Substitutions in a helical minibinder against a calponin-homology domain protein

A protein surface that mixes aromatic and aliphatic side chains with scattered charges poses a problem of fit: a binder must cover the oily groups without crowding them or burying a polar group unpaired. The target here was such a surface on a calponin-homology (CH) domain-containing protein from Euteleostomi, and the binder had 77 residues, forming two helices joined by a loop. All structures and outcomes came from computation, and none was measured experimentally.

Target sequence: MEWRQQTSVSCADAFNEAQRWIEEVTGKLFGCNDFRAALENGVLLCDLINQLKPGIIKRVNRLSTPIAGLDNVNVFLKACGKLGLNESQLFHPGDLQDLSTRVTLRRDESNRRLKNVLITIYWLGRKAHLDAFYSGPQLNFKAFEGLLGLALSKCYFFFTCFCCQYYLNFFFIINNWG

Starting design: SKERTEEFIAALEENRAQARAAAEEGYNMMIEEVRYSDEEFEGMSEEEAEELIYEAYQQMMADIDEMYDDAIEKARQ

The starting design, which could not be placed reliably on the target, was the first parent sequence, meaning the running best against which each variant was compared.

The first variant, L12Y+E42L+D70E+K74R, underperformed in silico. With changes in both helices and the loop, it still lacked a dependable binding mode, so no contacts explained the decline.

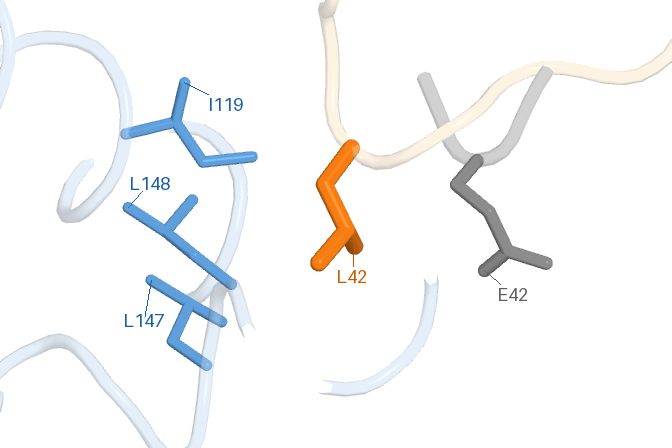
E42L near target Ile119, Leu147 and Leu148, with the old binder overlaid on the new pose (old side chain gray, new orange, target residues blue). Here and below, any dashes link polar atoms that lie close in one sampled model; some don't hold up in repeat predictions, and the text doesn't count them.

T5I+F8L was predicted to be neutral. In helix 1, binder Leu8 lay against target Trp177, while Ile5 found no lasting partner. The starting design remained the parent sequence.

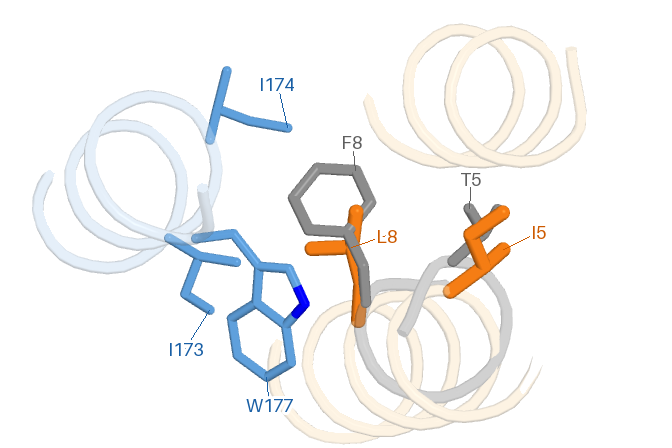
F8L and T5I with target Ile173, Ile174 and Trp177.

For E55I+M60F, the predicted effect was positive, and both substitutions were carried forward. Helix 2 now had a defined position, with Ile55 against target Leu152 and Phe60 among target Tyr156, Phe159, Thr160, Cys163 and Tyr167. Removing a charge beside a leucine and offering a ring to an aromatic patch could both have helped, but their contributions were not separated.

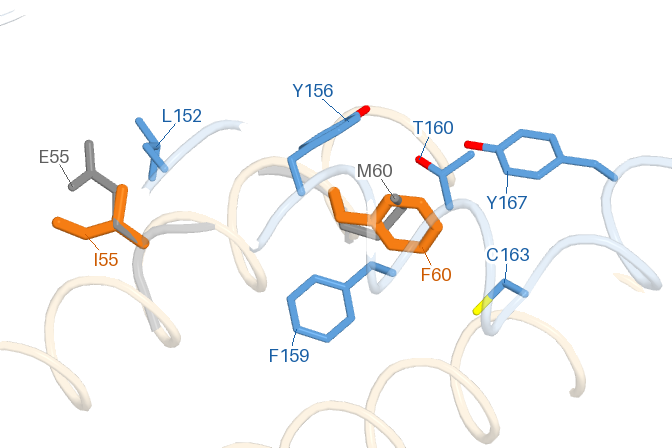
M60F and E55I with target Leu152, Tyr156, Phe159 and Tyr167, the old binder overlaid on the new pose.

E42R+E51F made little computed difference and was not kept. Loop residue Glu42 had formed a salt bridge with target Lys154, whereas Arg42 held no stable contact. Binder Phe51 traded a salt bridge with target Arg126 for packing against target Gln89 and Trp123, which perhaps offset the lost ion pairs.

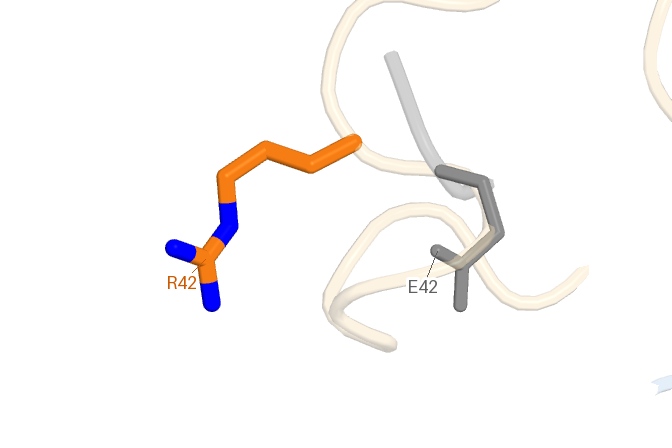
E42R, with the old binder overlaid on the new pose.

F8L+E42A+F60A+D63P was predicted to be deleterious, and the binder's placement became uncertain. It removed the Glu42 salt bridge, the Phe60 ring and the Phe8 ring, which had covered target Ile173, Ile174 and Trp177. Proline, a helix breaker, also replaced binder Asp63, a hydrogen-bond partner of target Tyr156. Any of these could have contributed.

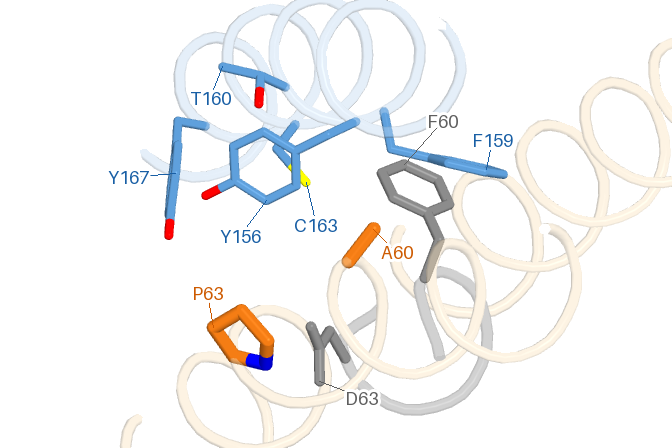
F60A and D63P with target Tyr156, Phe159 and Tyr167.

G26K+F60A also fell behind the parent sequence and lost its defined pose. Binder Gly26 had only grazed target Phe158, Phe159 and Phe162, unpromising neighbours for a charged lysine. Alanine at binder position 60 again probably left the aromatic patch unfilled.

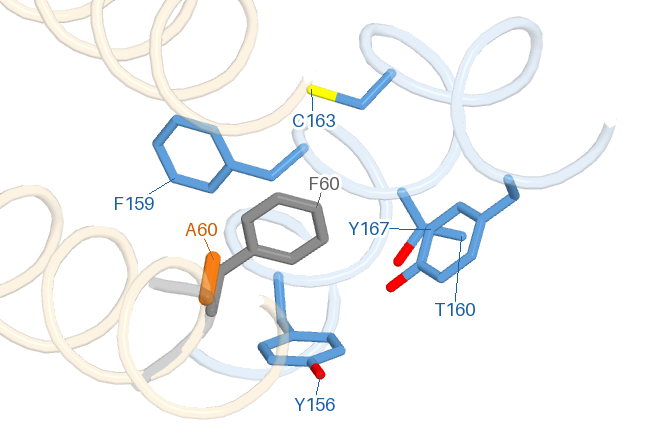
F60A with target Tyr156, Phe159 and Tyr167, the variant overlaid on the earlier pose.

The predicted effect of F8Y+E25T+L52S+Y57F was negative, with no reliable placement. Binder Tyr8 and Ser52 put hydroxyls at hydrophobic contacts, the latter where leucine had met target Ala151 and Leu152. That may have been costly, although binder Glu25 and Tyr57, which had touched target Phe162 and Phe159 respectively, changed too.

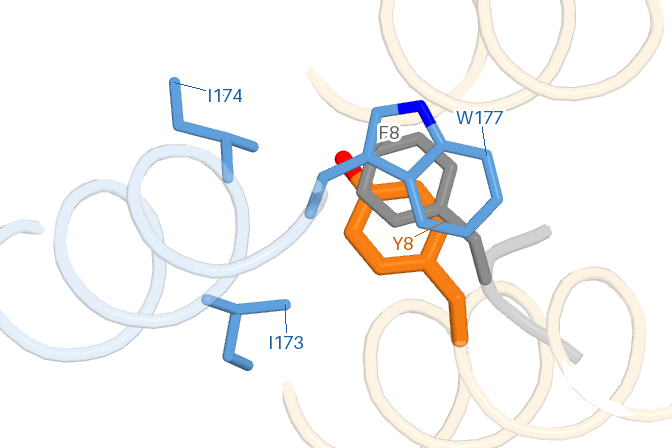
F8Y with target Ile173, Ile174 and Trp177.

G26A+E47L+E51S+Q58E outperformed in silico and became the parent sequence. Ala26 set a methyl group against target Phe159 and Phe162, and alanine also favors a helix more than glycine does. Early in helix 2, where Glu47 had lacked a steady partner, Leu47 reached target Ser88, Gln89, Leu90, Phe91 and Asn116. Binder Ser51 gave up the salt bridge to target Arg126 but hydrogen-bonded to the target's Ser88 backbone and touched its Ile119, while binder Glu58 brushed target Trp123. The broader footprint plausibly explained the joint gain.

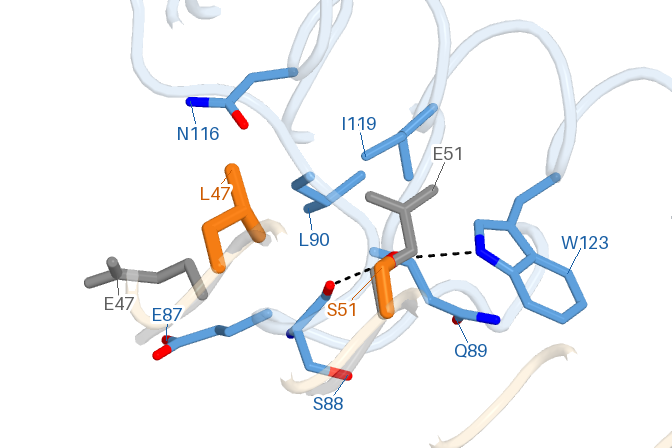
E47L and E51S with target Ser88, Gln89, Leu90 and Ile119, the old binder overlaid on the new pose.

A26Q+M67F had a negative predicted effect. Binder Gln26 still met target Phe159 and Phe162, and Phe67 kept methionine's partners, target Tyr167 and Phe170. Packing was lost, however, between binder Ser51 and target Ile119 and between binder Asp63 and target Tyr156, suggesting that extra bulk shifted the helices.

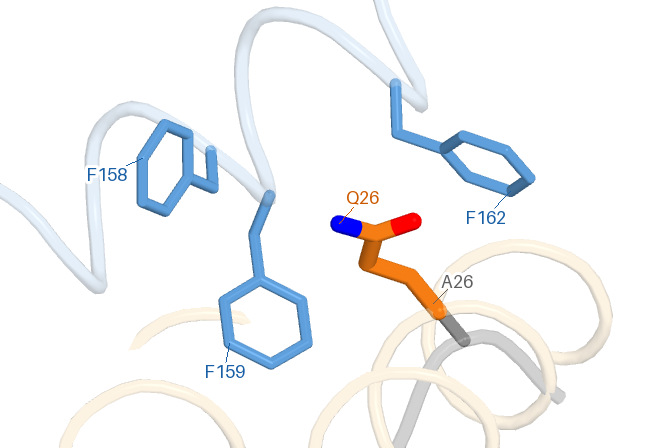
A26Q with target Phe158, Phe159 and Phe162.

With N15T+E48M, the prediction was essentially unchanged, and the parent sequence stayed. Binder Thr15 lost asparagine's hydrogen bonds to the target's Asn169 and Tyr166 backbone. Binder Met48 lost a salt bridge to target Lys115 but reached target Leu148, so added packing may have compensated.

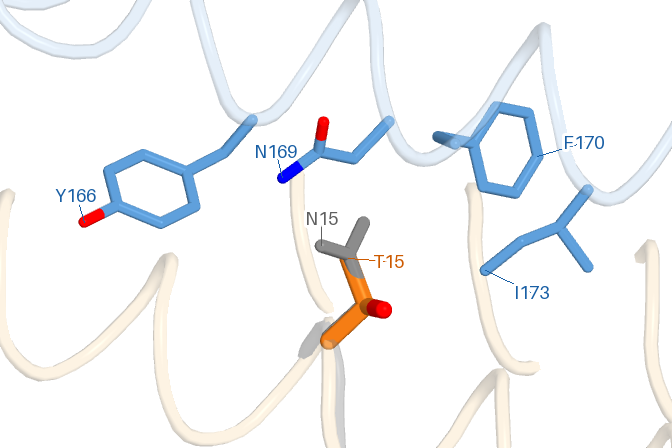
N15T with target Tyr166, Asn169 and Ile173, the old binder overlaid on the new pose.

N15Y+E25N+Y27A+A75M underperformed in silico. Binder Tyr15 offered packing in place of hydrogen bonds, and Asn25 let go of target Phe162. Binder Ala27 still touched target Phe159, though without a ring, and Met75 stayed on target Trp177. Thinner coverage of the target's phenylalanines was one possible cause.

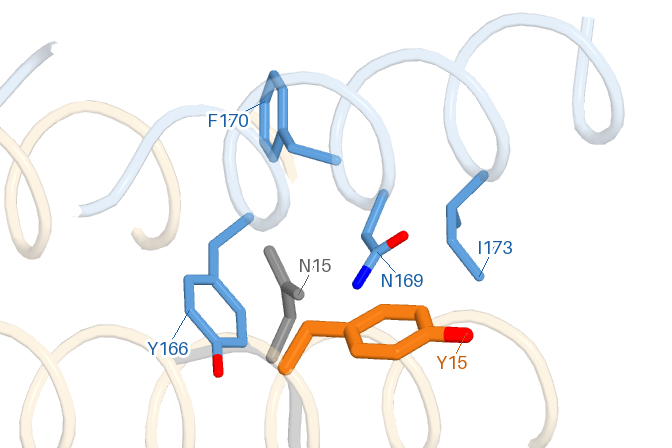
N15Y with target Tyr166, Asn169 and Ile173.

A22W+A56I was predicted to be strongly deleterious, leaving no trustworthy pose. Binder Ala22 had sat against target Phe162 and Tyr166, and Ala56 against target Cys155, Tyr156 and Phe159. Where a methyl group already reaches the target, larger side chains probably hold the surfaces apart.

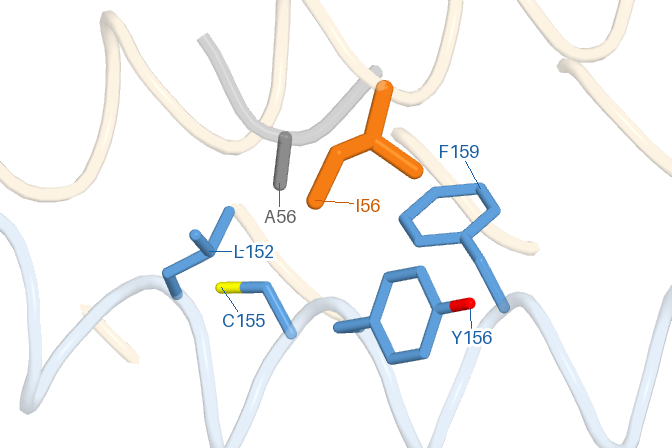
A56I with target Leu152, Cys155, Tyr156 and Phe159.

For A22W+L47Q, the predicted effect was negative, though less severe. Binder Trp22 was accommodated against target Cys163, Gln165 and Tyr166, hinting that Ile56 had contributed to the previous collapse. Binder Gln47 exchanged leucine's broad packing for a hydrogen bond to the target's Leu90 backbone, and binder Asn15 lost its bond to target Asn169.

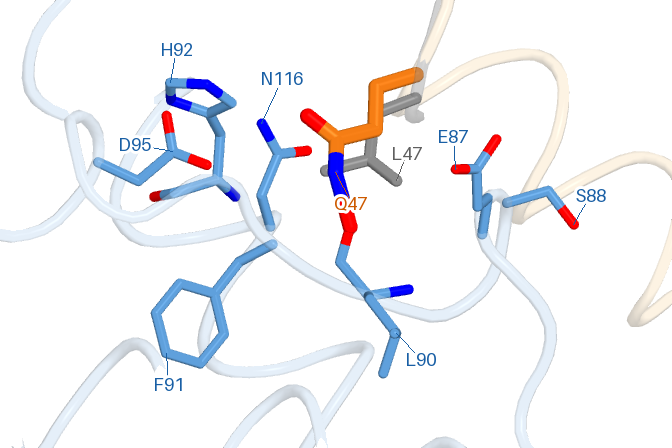
L47Q with target Ser88, Leu90, Phe91 and Asn116.

N15Q alone was neutral in silico and was not adopted. The longer amide rested on target Asn169 and Ile173 without asparagine's hydrogen bonds, which suggested that those bonds were dispensable.

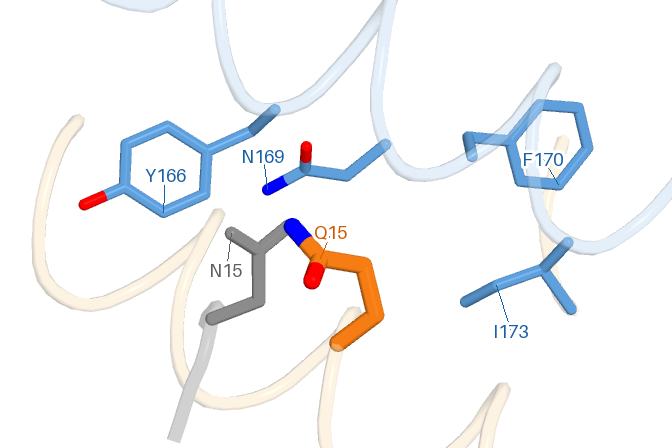
N15Q with target Tyr166, Asn169 and Ile173.

Y27F+L47I likewise left the prediction level and the parent sequence in place. Binder Phe27 kept its contact with target Phe159, so the hydroxyl seemed unimportant. Binder Ile47 held target Ser88, Gln89 and Leu90, apparently enough without target Phe91 and Asn116.

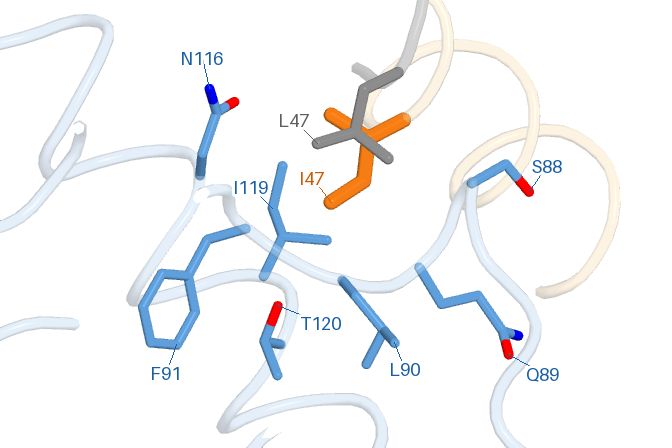
L47I with target Ser88, Gln89, Leu90, Phe91 and Asn116.

R4H+N15S+A22M+F60M was predicted to be deleterious, and the pose became unreliable. It replaced binder Arg4, which had hydrogen-bonded to the target's Asn176 backbone, and also shortened binder Asn15 and enlarged Ala22. Binder position 60 reverted to methionine, consistent with a need for the ring but not an isolated test of it.

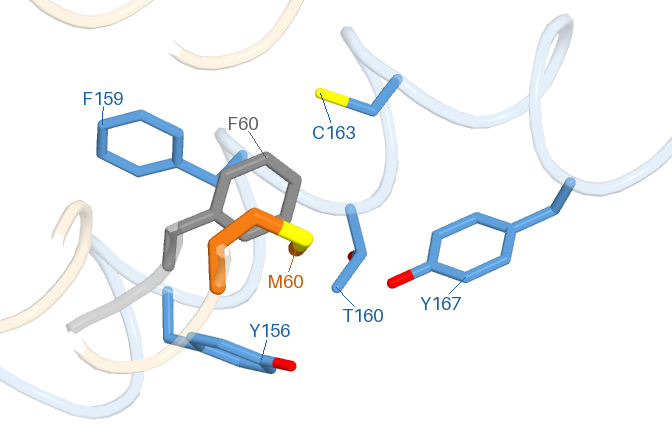
F60M with target Tyr156, Phe159, Cys163 and Tyr167.

L52A on its own was predicted to be beneficial and was carried forward. Binder Leu52 had touched target Leu148, Ala151, Leu152 and Cys155, of which alanine kept only Ala151. Nearby contacts rearranged: binder Met44 reached target Ala151, binder Leu47 moved from target Ser88 to Ile119, and binder Glu50 replaced Ser51 in hydrogen-bonding to target Ser88. A smaller, still nonpolar side chain may have let the loop and helix 2 settle more comfortably.

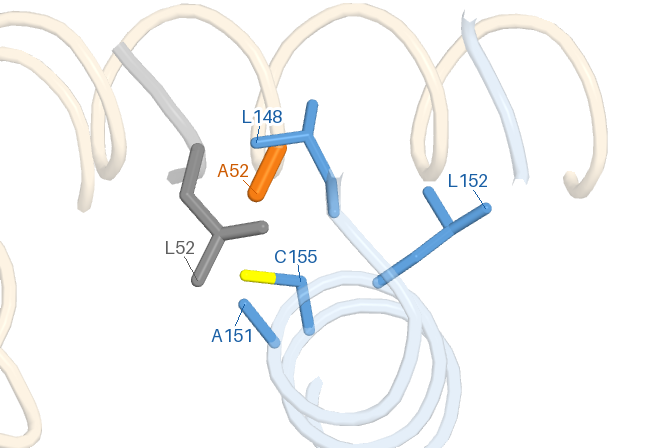
L52A with target Leu148, Ala151, Leu152 and Cys155.

L12F+Y54T outperformed that new parent sequence in silico and was retained. Binder Phe12 kept leucine's contacts with target Phe170 and Ile173 and extended to Ile174. Binder Thr54 stayed on target Trp123 while giving up tyrosine's packing and hydrogen bond with target Arg126, and binder Ile55 gained contact with the same tryptophan. Fuller hydrophobic packing at either site could have been responsible.

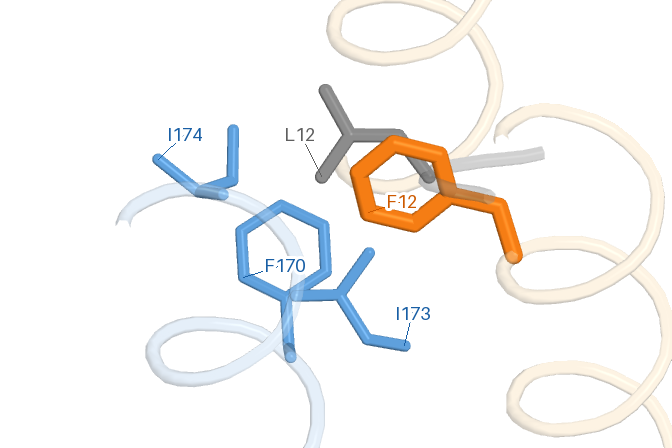
L12F with target Phe170, Ile173 and Ile174.

This variant was the best overall and was predicted to be far better than the start, from which it differed by L12F+G26A+E47L+E51S+L52A+Y54T+E55I+Q58E+M60F. Its interface was modelled with confidence.

Final design: SKERTEEFIAAFEENRAQARAAAEEAYNMMIEEVRYSDEEFEGMSELEAESAITIAYEQFMADIDEMYDDAIEKARQ

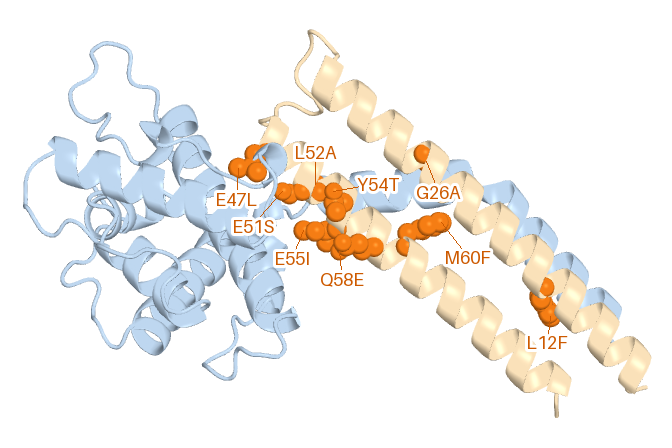
The final complex, with the target pale blue, the binder pale orange and side chains that differ from the start as orange spheres.

The predictions favored large hydrophobic side chains spread along the interface: binder Phe60 in the patch around target Tyr156, Phe159 and Tyr167, binder Phe8 and Phe12 around target Ile173, binder Ile55 against target Trp123 and Leu152, and leucine or isoleucine at binder position 47 beside target Leu90. Between these, they favored alanine at binder positions 22, 26, 52 and 56, although only position 52 was tested alone. Binder Glu42, Glu48 and Glu58 paired with target Lys154, Lys115 and Arg126, respectively, but the first two pairs and the hydrogen bonds of binder Asn15 appeared replaceable. The changes to avoid, as inferred mostly from combined substitutions, were removing the Phe60 ring, making the hydrophobic contacts polar, and adding bulk where an alanine already met the target.